User: The target is ribosome-binding factor A from unclassified Candidatus Omnitrophota, and the binder is a 91-residue minibinder.

Target sequence: MGRIDRVNQEVKKEVSRVIFQELSDPRLSLVTITSVDVSRDLRNAKIKFSVLGEEKQIQAAQNALNSARGLIRKFVGKNVRMRYTPEINFEYDQSLASSARIDQTLQEIDDERQEDHSGNKEE

Starting binder sequence: SPLEAYLERKKNVVQSLLDFAGEVAKVVLRQIKRKGKDELYADYSELEKKMKAAQDALNYAIANPTKDTFFEAYLNVAAVQIAIMEIIKGL

Backbone model:
């Protein structure tokens, strides 16, 4: 029981490290790995991610993660001690917030900045 | 040097993520007040602690620049992002 939870946390940290330290793809700069679920037989890992941004950024991050899947798996196998290196599958994490709610929050920020700039120009 | 350039890019990424999180947090606080979601103030207080921890980690990485110190700062900012998303889910 505690062993699989430790494996999940170690995989989560290593995948996050690879994205931050080893990959230079700008589509991944705002990606957060939110959960890892490695199967009990260690053959499969479901890795959930989130990204602050609109639908375009979500799809771009998904595509970038899928393209890097083999390289990420190689690092996991090298740096996380497991009997098998699981196949890695990335899935957008819908449990936190919808992209529409995040986008609305971002739009409120942009509107506030535009109002400030408009006031300066009207002087 | 290539290493200095790399670390400067990582600093800029982490700083940008933290600055953005700070701006979203301001909006979230206004929404908590506007919608009368008083039960979320405790969650907002925990978010503030995580934001301070993330800023402290980034300040440490700027003073002690390595791949690992900036990664620690990144992890702290990611925790802020998750906390923000949880509060937004409750709004």
């Amino acid at each position: 029981m505690g062993r699989i939870d430790r494996v999940n946390q170690e995989v989560k940290k290593e995948v996050s490290r690879v994205i931050f330290q080893e990959l230079s793809d700008p589509r991944l700069s705002l990606v957060t790995i939110t959960s890892v679920d490695v199967s009990r037989d260690l053959r499969n890992a479901k890795i959930k991610f989130s990204v602050l941004g609109e639908e375009k950024q979500i799809q771009a991050a998904q595509n970038a993660l899928n393209s890097a899947r083999g390289l990420i798996r190689k690092f996991v196998g090298k740096n996380v001690r497991m009997r098998y290196t699981p196949e890695i599958n990335f899935e957008y994490d819908q449990s936190l917030a919808s992209s529409a709610r995040i986008d609305q929050t971002l739009q409120e920020i942009d509107d506030e900045r535009q109002e400030d700039h408009s006031g300066n120009k009207e002087e | 040097s290539p290493l200095e350039a790399y670390l400067e890019r990582k600093k800029n990424v982490v700083q940008s993520l933290l600055d953005f999180a700070g701006e979203v947090a301001k909006v979230v606080l206004r929404q908590i007040k506007r919608k009368g979601k008083d039960e979320l103030y405790a969650d907002y207080s925990e978010l503030e602690k995580k934001m301070k921890a993330a800023q402290d980690a980034l300040n440490y990485a700027i003073a002690n620049p390595t791949k690992d110190t900036f990664f620690e700062a990144y992890l702290n900012v990611a925790a802020v992002q998750i906390a923000i998303m949880e509060i937004i889910k409750g709004l």

Which site does the binder cover?

Model: Its first and third helices lie across three parts of the target: a helix carrying F20 and Q21, a patch of strands and loops around L30, T32 and L52, and a mostly helical stretch from S95 to R113. The structures and binding effects described here are inferred by computation, not observed in experiments. Each variant adds one binder mutation to the working design, meaning the best design so far.

User: What does K89M do in helix 3?

Model: It is predicted to leave binding about the same. Lysine touches target S95 and hydrogen-bonds to its backbone, whereas methionine rests against target S95, L96 and A97. The wider packing may offset losing that bond and another from the binder's I88 backbone to target R101. Lysine stays.

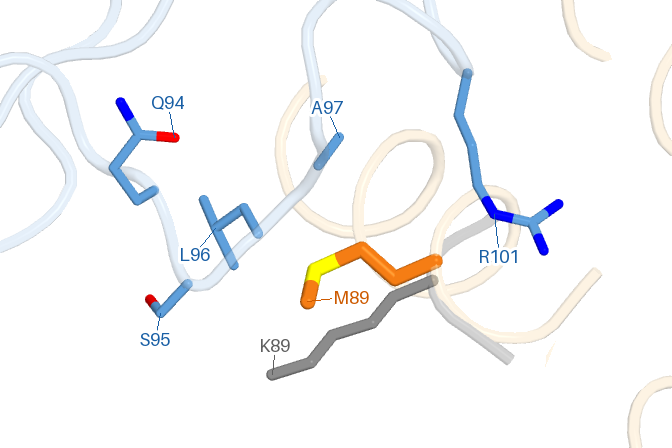
K89M beside target S95, L96, A97 and R101, with the old side chain in gray, the new one in orange and target residues in blue. Throughout, dashed lines are the polar contacts of just the one model drawn; some don't hold up in repeat predictions, and the text doesn't count them.

User: And F20I, in the binder's first helix?

Model: Predicted binding hardly changes. Phenylalanine lies against target L52 and L106, while the smaller isoleucine only grazes L52. The ring's packing seems dispensable, but the mutation offers no gain and is not kept.

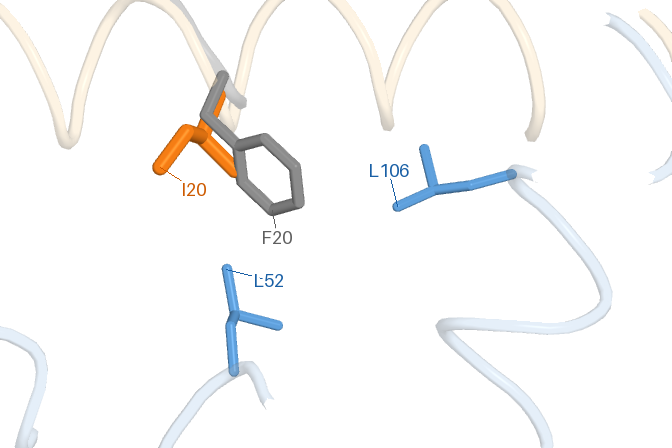
Binder F20I with target L52 and L106.

User: How does F70Y fare in helix 3?

Model: No real change in binding is predicted. Either ring meets target F20, although the binder shifts its position. Binder V13 and M85 gain contacts with target S29 and T34, respectively, while binder Q31, Q81 and I82 each lose one. These changes may cancel out, and F70 stays.

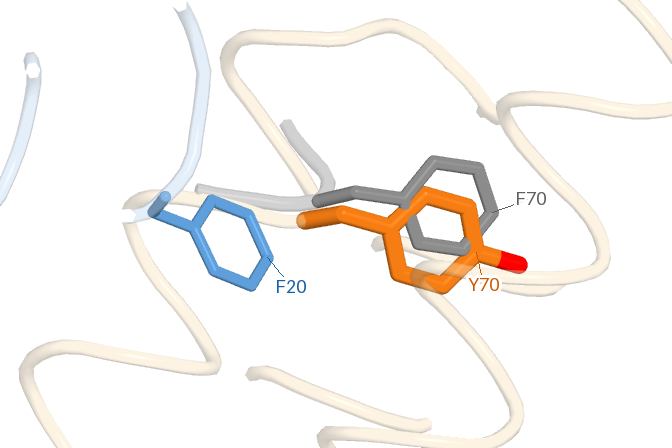
F70Y next to target F20.

User: What about its neighbour, with F71N?

Model: This is predicted to impair binding severely. Phenylalanine spreads across target K13, S16, R17, F20 and Q21, but asparagine reaches only the last three. Binder D68 also loses its hydrogen bond to target Q21. A small polar amide probably cannot cover this helix face as a broad ring does.

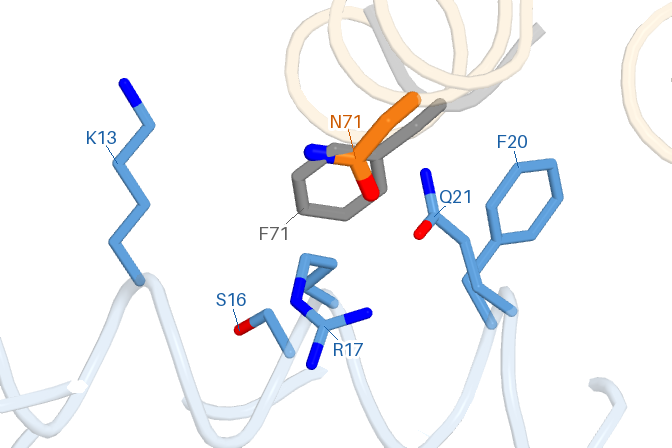
F71N against target K13, S16, R17, F20 and Q21.

User: What happens with binder F20M?

Model: Binding is expected to stay much as it is. Methionine merely brushes target L30 and L52, in place of the ring's packing against L52 and L106. Together with isoleucine, it suggests that this position accepts several hydrophobic shapes. Phenylalanine remains.

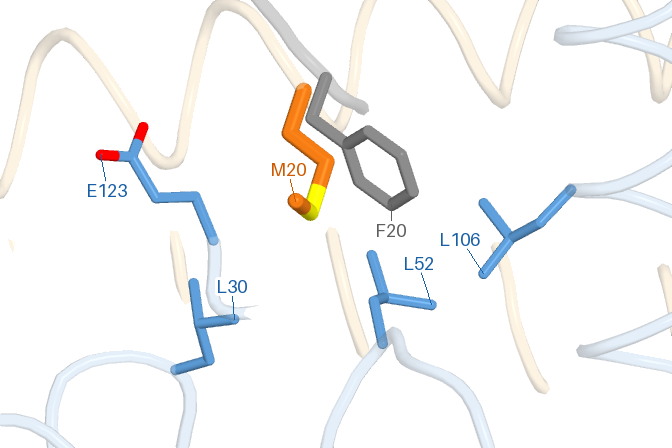
Binder F20M with target L30, L52 and L106.

User: What does V14W do in helix 1?

Model: It is predicted to impair binding greatly. Valine nestles against target F20, but the tryptophan variant cannot be placed reliably on the target, so its contacts are unknown. The large indole may not fit a space suited to valine.

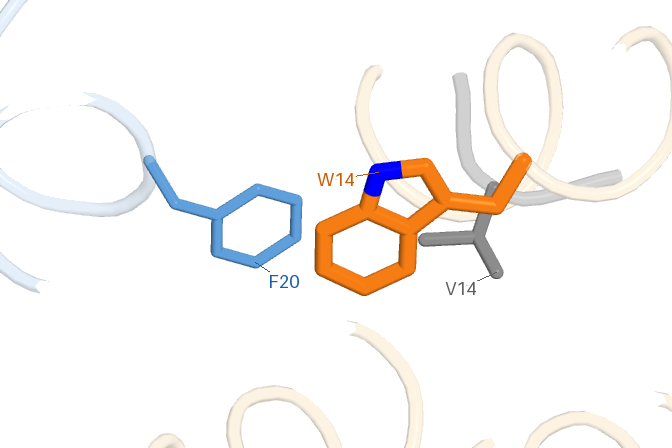
V14W near target F20, with the variant laid onto the working design's pose.

User: And K10V, one turn earlier?

Model: A large loss of binding is predicted. Lysine lies along target F20 and hydrogen-bonds to its backbone, while valine yields no trustworthy arrangement of the complex. Lysine's long carbon chain and terminal amine plausibly do two jobs that a short, nonpolar side chain cannot combine.

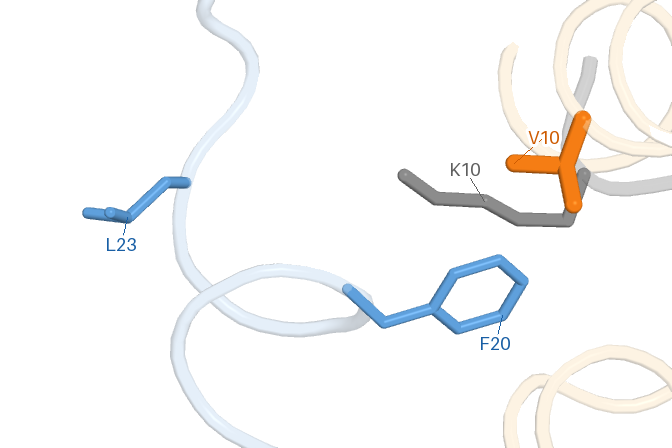
K10V with target F20 and L23.

User: How about V14P?

Model: Proline is predicted to impair binding sharply. It touches target F20 just as valine does, so the contacts do not explain the result. Proline lacks a backbone amide hydrogen and may distort helix 1.

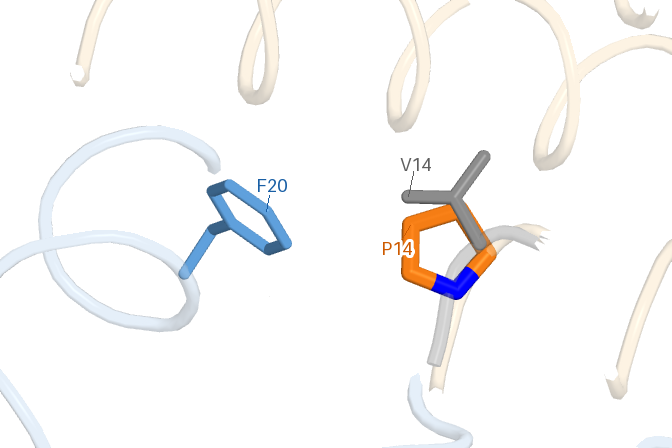
V14P beside target F20.

User: What comes of F71P?

Model: This too is predicted to impair binding severely. The ring that spans the target helix from K13 to Q21 is gone, and no dependable placement of the binder emerges. As with asparagine, lost coverage is a likely cause, and proline may also bend helix 3.

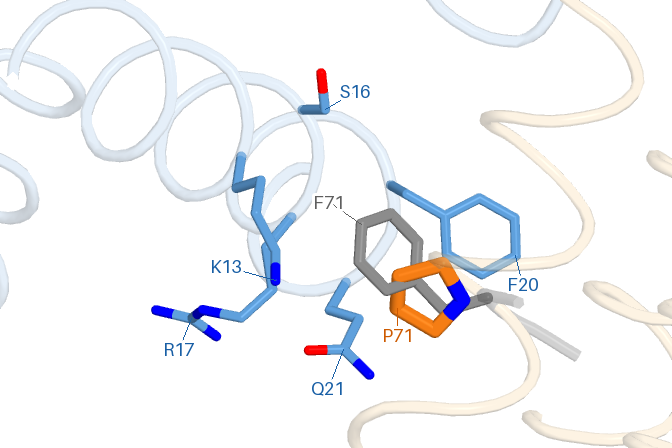
F71P with target K13, S16, R17, F20 and Q21.

User: What does Y6L do, near the start of helix 1?

Model: It is predicted to impair binding. Tyrosine hydrogen-bonds to the backbone of target Q21, whereas leucine makes no lasting contact. Binder Q81 also loses its packing with target L52, and binder I88 its backbone bond to target R101. This variant alone cannot separate the value of the hydroxyl from that of the ring.

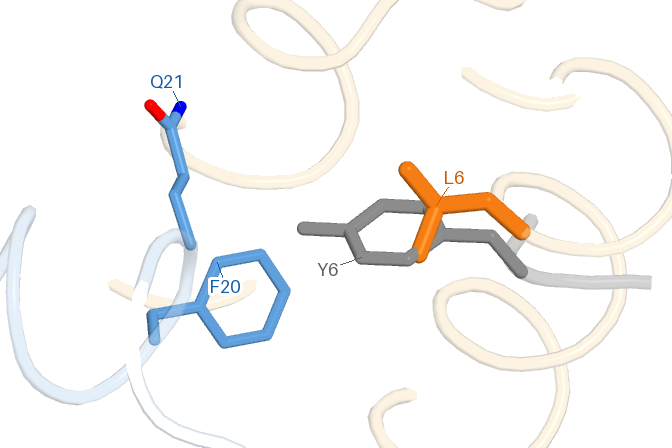
Y6L near target F20 and Q21.

User: And Y6F?

Model: Here predicted binding is essentially unchanged. The hydrogen bond disappears, the ring lightly touches target F20 and Q21, and the binder shifts, trading some contacts elsewhere. Set beside leucine, this suggests that the ring matters more than the hydroxyl. The working design is still the starting sequence.

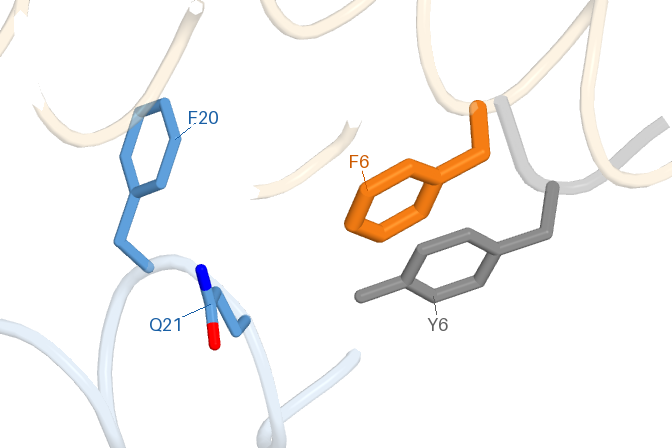
Y6F near target F20 and Q21.

User: What about K26R, further along helix 1?

Model: This mutation is predicted to improve binding. Lysine has no stable partner on the target, but arginine forms a salt bridge with target E112, probably helped by its reach and broad charged group. Binder Q31, I84 and M85 also gain packing against target E108, L52 and I102, respectively, while binder Q81 parts from L52. This variant becomes the working design.

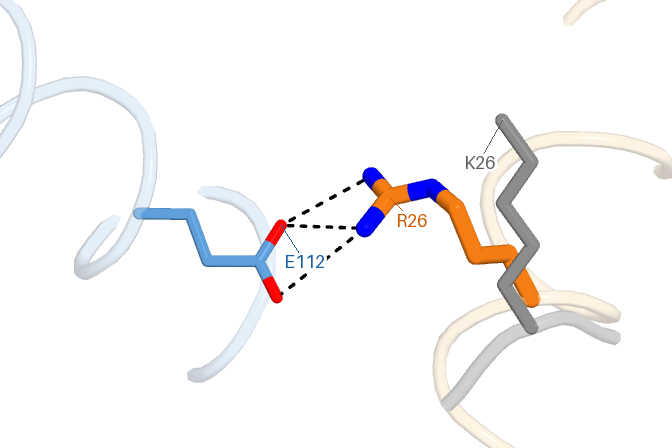
K26R with target E112.

User: On that background, what does Y74F do in helix 3?

Model: The prediction is for similar binding. Phenylalanine keeps the contact with target F20 but gives up tyrosine's hydrogen bond to the backbone of target V31. That bond seems to add little. The mutation is not carried forward.

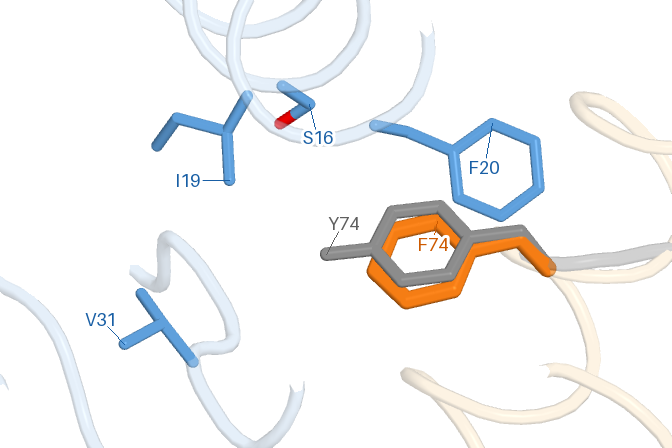
Y74F among target S16, I19, F20 and V31.

User: How does Y6N turn out?

Model: Asparagine is predicted to impair binding greatly. The bond to the target's Q21 backbone is lost with no persistent contact in its place, and binder I84 separates from target L52. Only the aromatic replacement holds up at this position, so a short polar group appears to be a poor substitute for the ring.

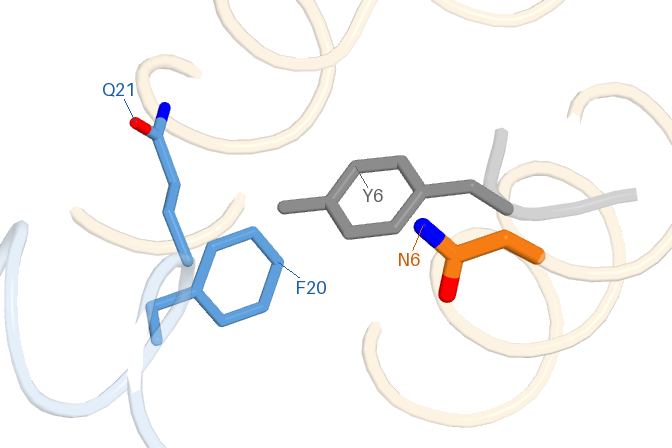
Y6N with target F20 and Q21.

User: And I88Y, near the end of helix 3?

Model: It is predicted to impair binding. In the working design, isoleucine fits against target A97, R101 and T105, whereas tyrosine settles on no target residue. Binder V27, Q31 and I82 lose some packing as well, so the long, rigid ring may disturb how both helices sit. Isoleucine stays.

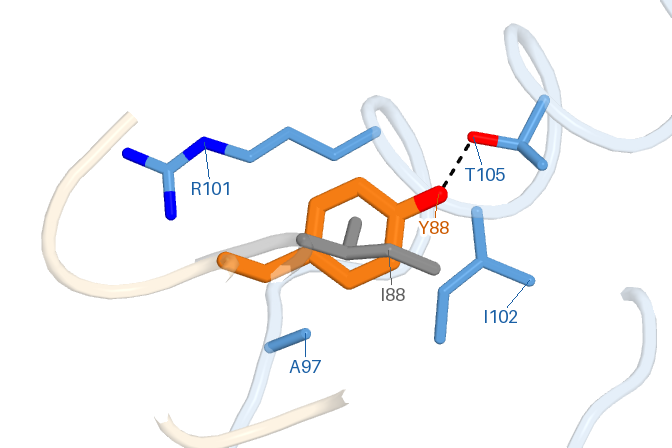
I88Y with target A97, R101, I102 and T105.

User: What is the effect of Q81R, in the same helix?

Model: Arginine is predicted to improve binding. Glutamine hydrogen-bonds to target T32. Arginine keeps that link, adds hydrogen bonds to the backbone of target S29, L30 and V31, and lies against target L30 and L52. Its several donors likely suit the exposed carbonyls, while its carbon chain suits the leucines. Binder F20, V24 and I88 gain packing too, although binder A78 loosens from target T32. The working design now carries K26R and Q81R.

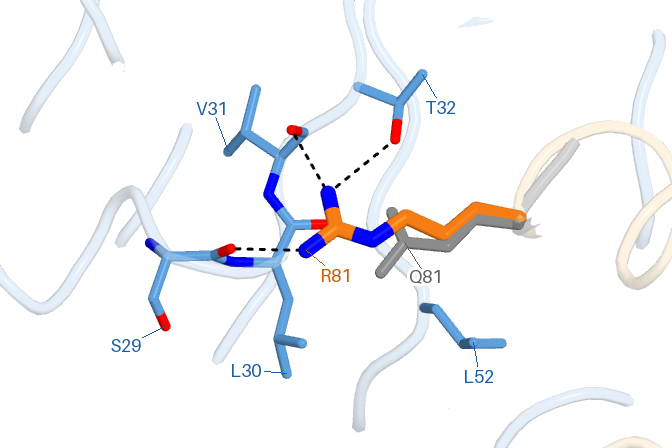
Q81R with target S29, L30, V31, T32 and L52.

User: What about V27I, in helix 1?

Model: It makes little difference to predicted binding. Both side chains touch target T105, E108 and I109, so the extra carbon finds no new partner, and binder F20 loses its contact with target L30. Valine is retained.

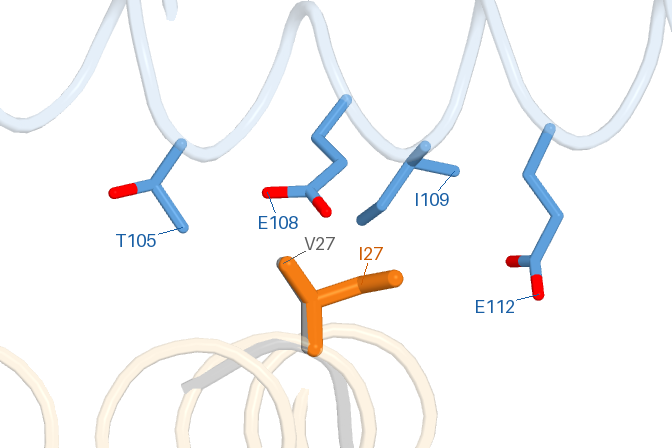
V27I beside target T105, E108, I109 and E112.

User: How does A78N do in helix 3?

Model: Binding is predicted to hold level. Alanine only skims target T32, while asparagine presses against it and adds a hydrogen bond. The cost of stripping water from the amide may cancel that gain. Alanine stays.

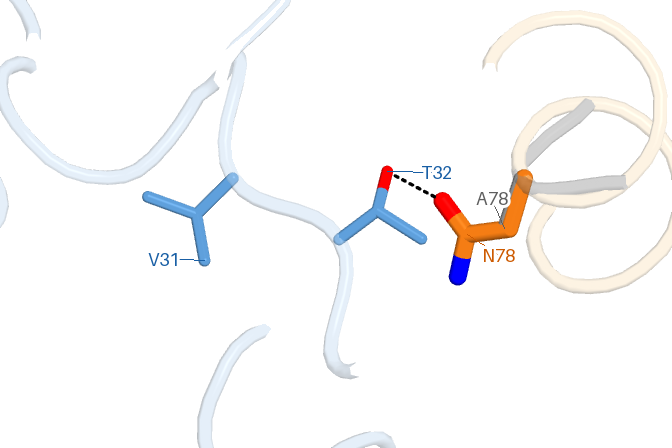
A78N with target V31 and T32.

User: And F70Y on the current working design?

Model: Again, no appreciable change in binding is predicted. Both rings rest on target F20, and the added hydroxyl picks up no target partner. The mutation is not adopted.

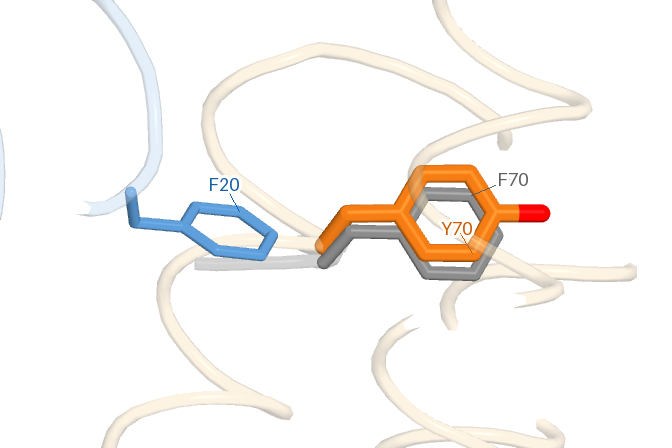
F70Y beside target F20.

User: Which design is best overall?

Model: The one carrying K26R and Q81R. It is predicted to bind better than the starting design, and its interface is modelled with confidence.

Final binder sequence: SPLEAYLERKKNVVQSLLDFAGEVARVVLRQIKRKGKDELYADYSELEKKMKAAQDALNYAIANPTKDTFFEAYLNVAAVRIAIMEIIKGL

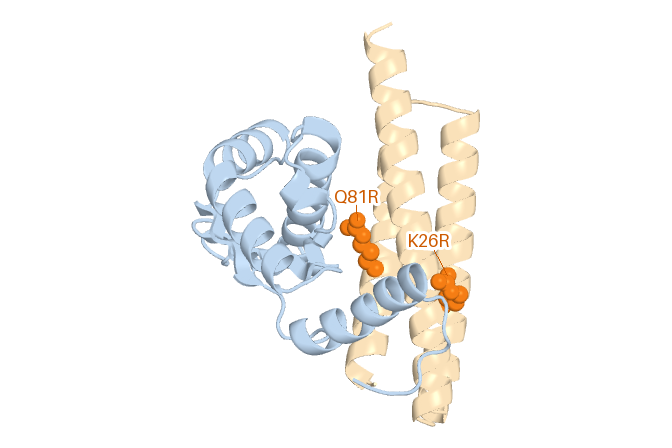
The whole final complex, with the target in pale blue, the binder in pale orange, and binder R26 and R81 as orange spheres.

User: What does this target want from a binder?

Model: The predictions favor close coverage of the target helix around F20 and Q21. On the binder, that means a broad ring at 71, an aromatic residue at 6, a compact valine at 14, and a lysine at 10 that both packs and reaches the backbone. They also favor arginine at binder 81, facing the target backbone from S29 to V31, and at binder 26, facing acidic target E112. Aliphatic isoleucine at binder 88 suits the target surface near A97 and R101.

Binder positions 20, 27, 70, 74, 78 and 89 tolerate the replacements tried without benefiting, so an extra contact alone need not improve predicted binding. The predictions argue against proline at binder 14 or 71, bulky rings at 14 or 88, a short nonpolar residue at 10, and removing the rings at 6 or 71.